Fitting a nanobody to a CGNR zinc finger protein

The site on this CGNR zinc finger domain-containing protein from Angustibacter sp. Root456 posed a problem of mixed chemistry. An alanine-rich helix offered a low, nonpolar surface, while the neighbouring loops carried arginines and acidic residues. A binder had to cover the first while accommodating the charges of the second.

Target sequence: MTGQVMFDSHLVTLIDVAASLVNLHSGRDERGRERSQLDAADAPAATAAVLQRGGGRAPRVTAADAAALAEHALQWRTVFDAVRDGDDAGAARVLNRLLLETGARPQLDPHASGGWHMHFHGSDDSLAVGWAAGCTAALALALGSDLAGRMGTCAAERCDVVFVDTSKNGSRRFCSTSCQNRTKTAAYRSRSAG

Starting nanobody: QVQLQESGGGLVQAGGSLRLSCAASGSISSLELIGWYRQAPGKLRELVAAIFNNGSTLYADSVKGRFTISRDNAKNTVYLQMNSLKAEDTAVYYCNAFRLTKYLVYTYWGQGTQVTVSS

Residues are numbered sequentially along each chain, not by an antibody scheme, and belong to the nanobody unless assigned to the target. All structures and effects on binding are a model's predictions, plausible but unmeasured. Each variant was made from, and compared with, the current lead, which at first was the starting nanobody.

1. The swap N54S shortened a CDR2 residue that grazed target Q52 and G56. It was predicted to be damaging, and the lead stood. Serine kept only the faint contact with target Q52, a difference too small to explain the result with confidence.

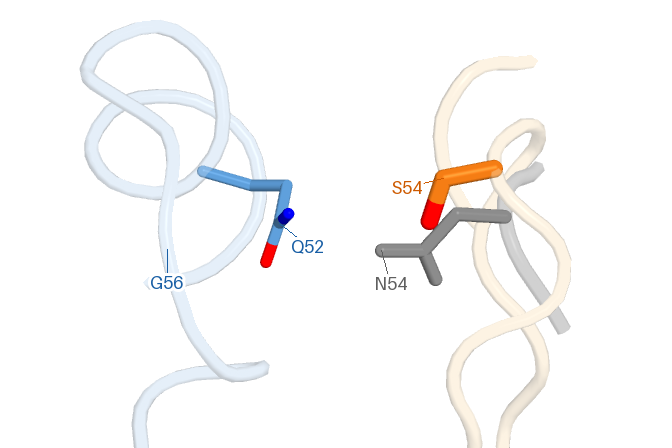
N54S beside target Q52 and G56, with the old side chain in gray, the new one in orange and target residues in blue. Here and below, any dashes link polar atoms that lie close in one sampled model; the text goes by what most predictions agree on, which may be fewer bonds.

2. F98S/Y106K replaced two aromatic residues in CDR3. F98 had rested on target A45 and A46, while Y106 had packed against target E30 and hydrogen-bonded to it. The pair was predicted to be severely damaging and was dropped. No reliable binding mode emerged. Serine probably covered too little of the alanines, and lysine offered charge without a flat packing surface, but either swap could have been responsible.

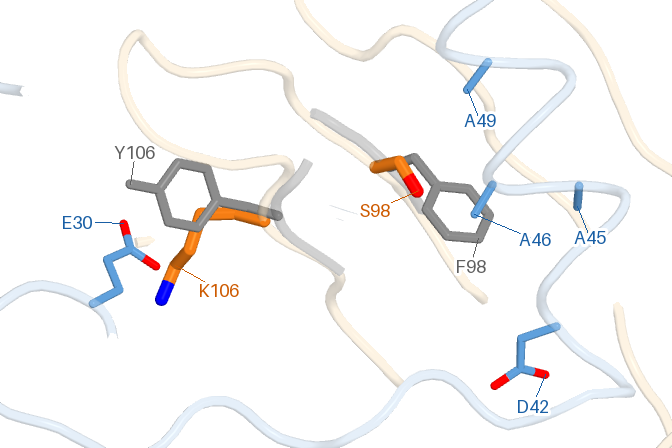
F98S/Y106K, overlaid on the earlier pose, near target E30, A45 and A46.

3. F52M/N54G/L58F altered CDR2. F52 had packed against target A48, Q52 and A58; N54 had brushed target Q52 and G56, and L58 target A58, P59 and R60. Severe damage was predicted, leaving the lead unchanged. The model could not place this variant confidently. Losing the F52 ring was a plausible cause, since that residue made the firmest contacts of the three.

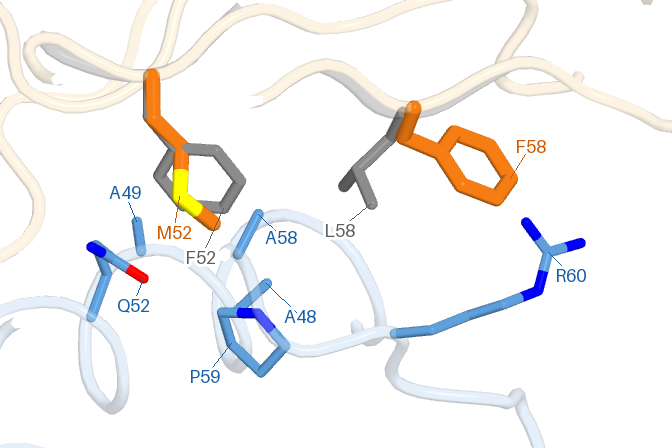
F52M and L58F, overlaid on the earlier pose, near target A48, Q52, A58, P59 and R60.

4. L104N/Y106N put small amides in place of L104, which lay against target N23, E30 and V161, and Y106, the partner of target E30. This variant was predicted to be highly damaging and was set aside. Its position on the target became uncertain, perhaps because two asparagines supplied too little nonpolar surface.

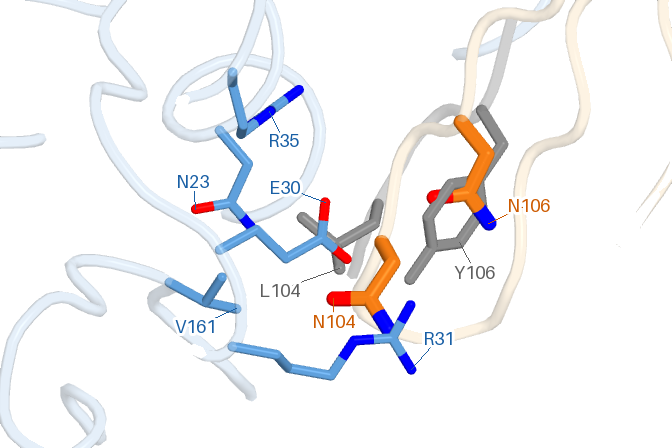
L104N/Y106N near target N23, E30 and V161.

5. F98Y added a hydroxyl to the ring covering target A45 and A46. The swap was predicted to be strongly advantageous, and the variant became the current lead. Tyrosine covered the same alanines, while elsewhere D61 lost its salt bridge to target R60. These contacts did not explain the gain. A ring with a polar tip may simply have suited a patch bordered by solvent.

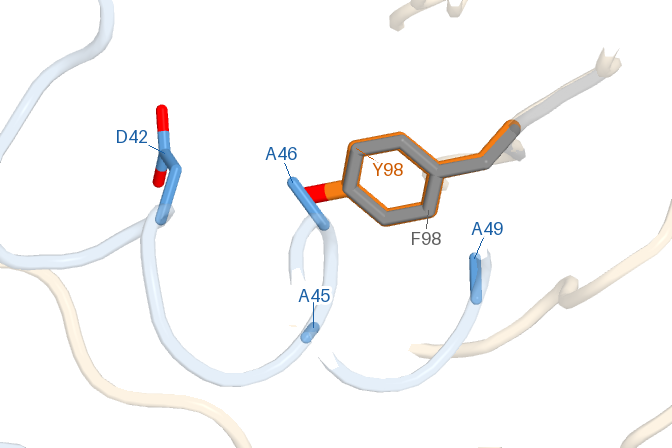
F98Y near target D42, A45, A46 and A49.

6. F52I exchanged the ring lying on target A48, Q52, A58 and P59 for a branched aliphatic side chain. Even alone, it was predicted to be severely damaging, so F52 stayed. No dependable pose was found. Hydrophobicity was apparently insufficient here: spanning the target's helix and adjoining loop seemed to require the reach and flatness of a ring.

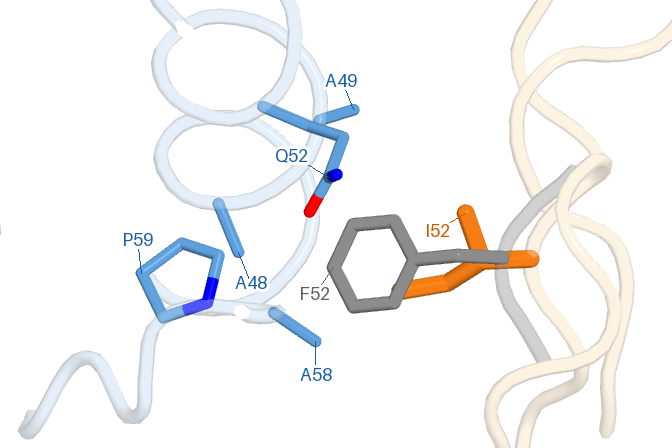
F52I near target A48, Q52, A58 and P59.

7. K102D/Y103L/L104V changed three consecutive CDR3 residues. K102 had formed a salt bridge with target D16 and backbone hydrogen bonds to target S20 and R53. Y103 had packed on target F163 and made a backbone hydrogen bond to target N23, while L104 had touched target N23, E30 and V161. The combination was predicted to be very damaging and was discarded. The model settled on no convincing complex, and the charge reversal could not be separated from the two reductions in size.

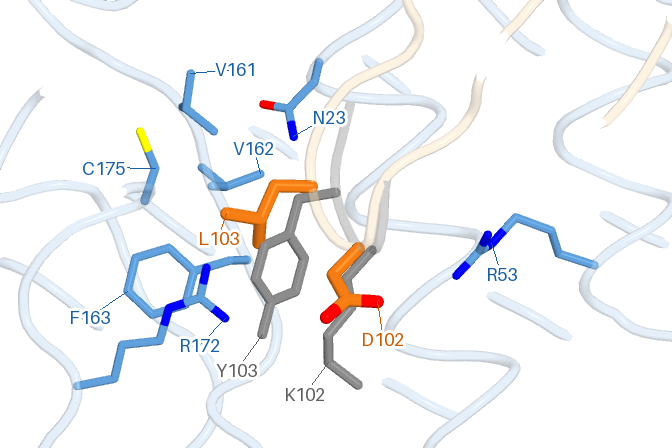
Y103L and K102D near target N23, R53, V162, F163 and R172.

8. K102D/V105L reversed the charge facing target D16 and enlarged a valine that touched target L24. Together the swaps were predicted to be advantageous, and both entered the current lead. D102 paired with target R31, and L105 reached target L24, A46 and V50. Nearby contacts rearranged: Y103 gained packing on target D16 and V164, L100 exchanged target A49 for S20, and T101 lost its backbone hydrogen bond to target R53. Fuller nonpolar packing, the new charge pair or both may have helped. Since D102 was acceptable here, suspicion in variant 7 shifted toward the other two swaps.

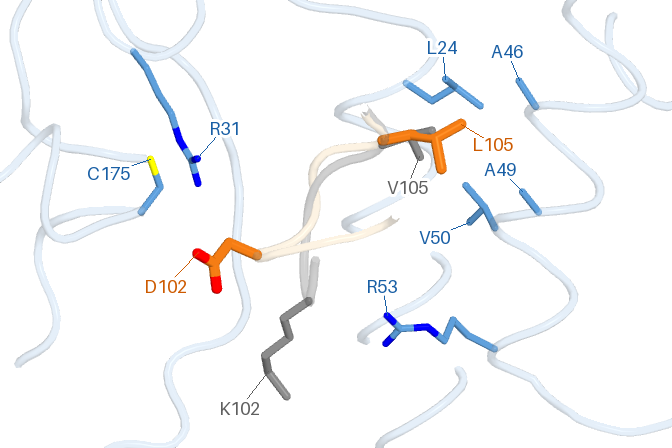
K102D/V105L near target L24, R31, A46, V50 and R53.

9. Y106N removed a tyrosine that, in this lead, hydrogen-bonded to target R31. The prediction was of severe damage, and the tyrosine was retained. Asparagine found no lasting partner, and the nanobody shifted on the target. It could form hydrogen bonds in principle but was probably too short to make them here. Loss of Y106 may therefore also have contributed to variants 2 and 4.

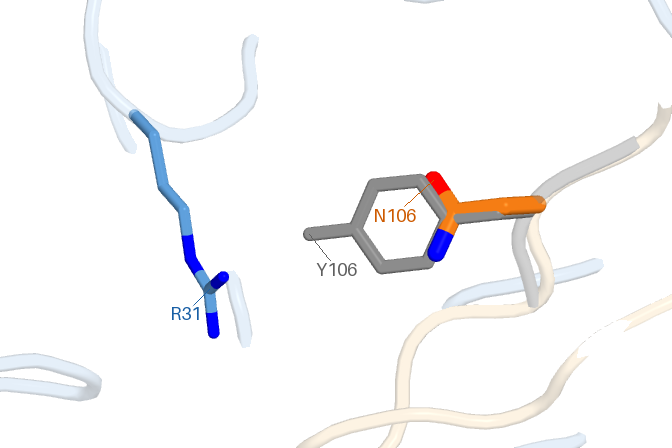
Y106N near target R31.

10. L58N/Y98R replaced a leucine that skimmed target A58, P59 and R60 and the tyrosine covering target A45, A46 and A49. The variant was predicted to be heavily damaging and went no further. It yielded no trustworthy pose. Arginine, charged and flexible, seemed a poor cover for alanine methyl groups, although a contribution from L58N could not be excluded.

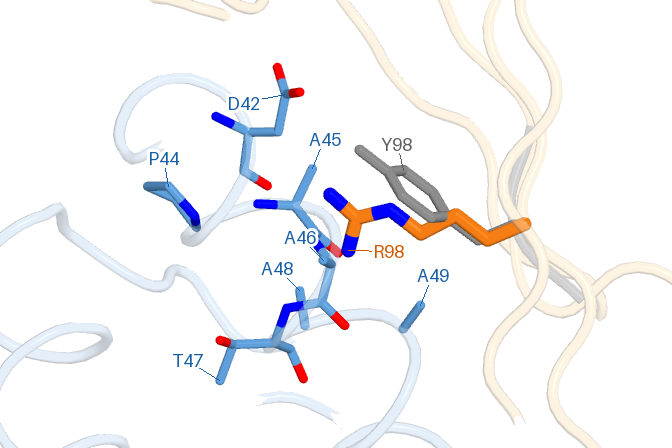
Y98R, overlaid on the earlier pose, near target A45, A46 and A49.

11. E32D/T101E/L104F combined a CDR1 swap with two in CDR3. E32 had packed on target A49 and formed a salt bridge with target R53, T101 had no persistent contact, and L104 had touched target N23, R31 and V161. The set was predicted to be advantageous, and all three were carried forward. D32 kept the salt bridge, E101 grazed target R31, and F104 packed on target E30 and R35. Y106 also regained its packing and hydrogen bond with target E30. Added negative charge and a broader side chain may have suited this arginine-rich loop, but no single swap could be credited.

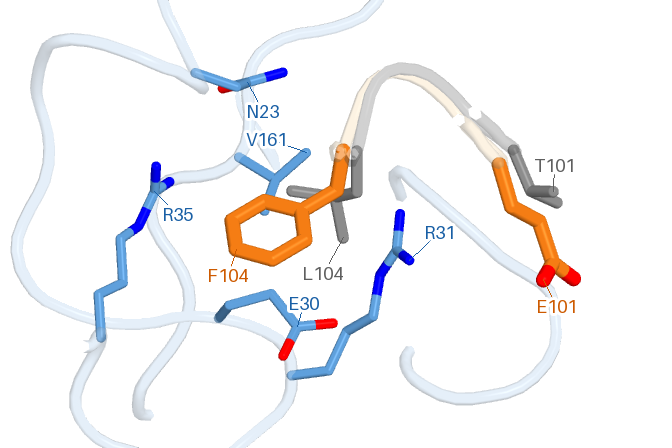
L104F and T101E near target E30, R31, R35 and V161.

12. L33I moved the branch point of a CDR1 side chain seated on target A45 and A49. Though chemically conservative, it was predicted to be severely damaging, and leucine stayed. Isoleucine touched target A48 and A49 instead. Packing was lost between Y37 and target D42, L47 and target A45, and Y98 and target A49, while N54 and Y103 gained hydrogen bonds to the target backbone. Branching nearer the main chain probably disturbed how the surrounding residues met the helix.

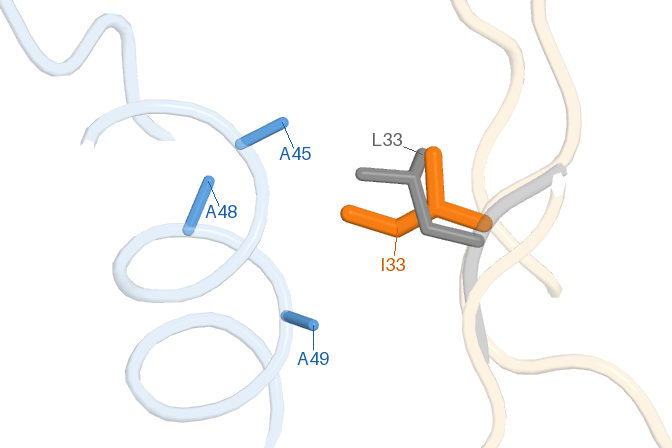
L33I near target A45, A48 and A49.

13. F52Y added a hydroxyl to the ring on target A48, Q52, A58 and P59. This was predicted to be damaging, so the lead kept phenylalanine. Tyrosine preserved the packing and added a hydrogen bond to the backbone of target P59, so the contacts gave no obvious reason. The bond may not have repaid the cost of stripping water from the hydroxyl.

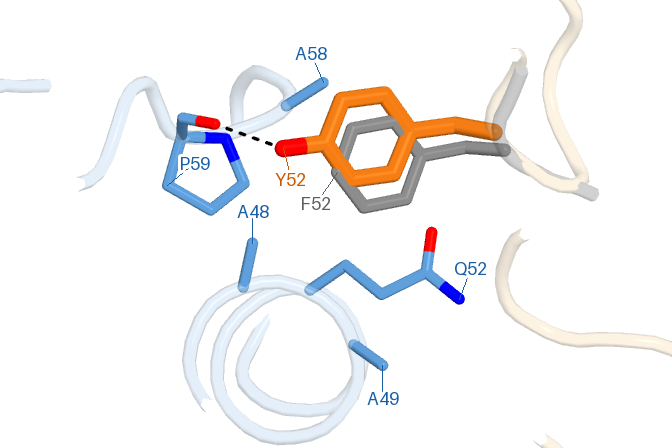
F52Y near target A48, Q52, A58 and P59.

14. F104V shrank the residue packed on target E30 and R35. The swap was predicted to be tolerated but brought no clear gain and was not adopted. Valine touched target E30, R31 and V161, and E101 gained a backbone hydrogen bond to target R31, while Y106 lost its contacts with target E30. These changes may have balanced. The tolerance of valine pointed to Y103L as the likeliest problem in variant 7, though the backgrounds differed.

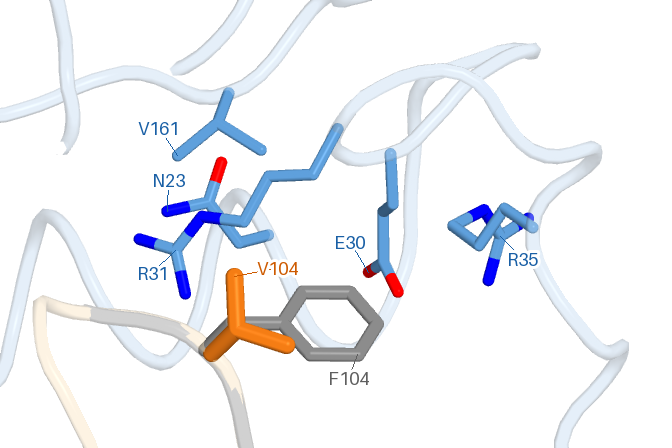
F104V near target E30, R31, R35 and V161.

15. S56N enlarged a CDR2 residue that touched target A58. It too was predicted to be tolerated, with no appreciable change, and the lead kept serine. Asparagine made the same contact, suggesting that either small polar side chain fitted there.

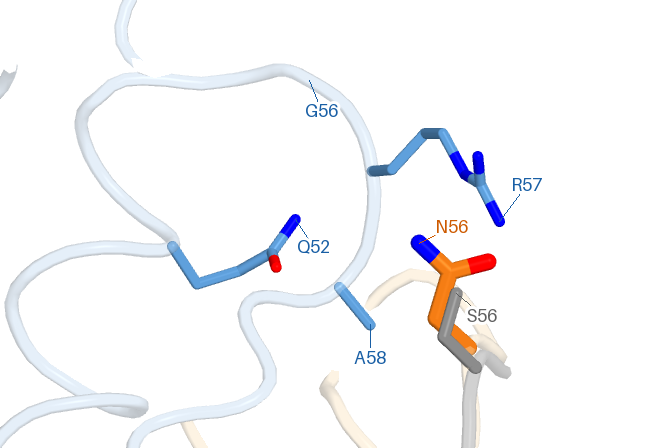
S56N near target G56, R57 and A58.

The best design was variant 11, carrying E32D/F98Y/T101E/K102D/L104F/V105L. It was predicted to be strongly advantageous relative to the start, with a confidently modelled interface.

Final nanobody: QVQLQESGGGLVQAGGSLRLSCAASGSISSLDLIGWYRQAPGKLRELVAAIFNNGSTLYADSVKGRFTISRDNAKNTVYLQMNSLKAEDTAVYYCNAYRLEDYFLYTYWGQGTQVTVSS

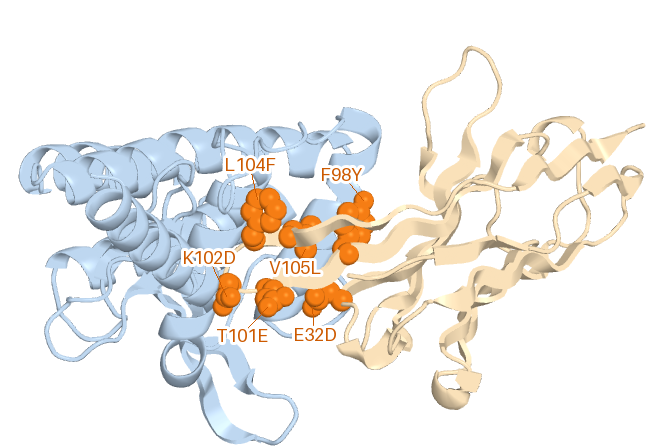
The final complex, with the target in pale blue, the nanobody in pale orange and the side chains that differ from the start as orange spheres.

For this target, the predictions favored closely fitted cover of the alanine-rich helix: leucine at 33, phenylalanine at 52 and tyrosine at 98. In CDR3, they favored tyrosine at 106 for reaching target E30 and R31 and, less directly, tyrosine at 103 against target F163 and V164. Leucine at 105 and acids at 32, 101 and 102 belonged to favorable combinations, though their separate contributions remained unknown. Framework Y37, R45 and W109 met target D42 but were never varied. Position 104 accepted a large or small nonpolar residue and 56 accepted serine or asparagine, whereas 54 preferred asparagine to serine.

The predictions argued against replacing the interface rings at 52, 98, 103 and 106 with nonaromatic side chains, and against assuming that similar residues are interchangeable. Isoleucine could not stand in for leucine at 33, and the hydroxyl favored at 98 was disfavored at 52, even with an extra hydrogen bond.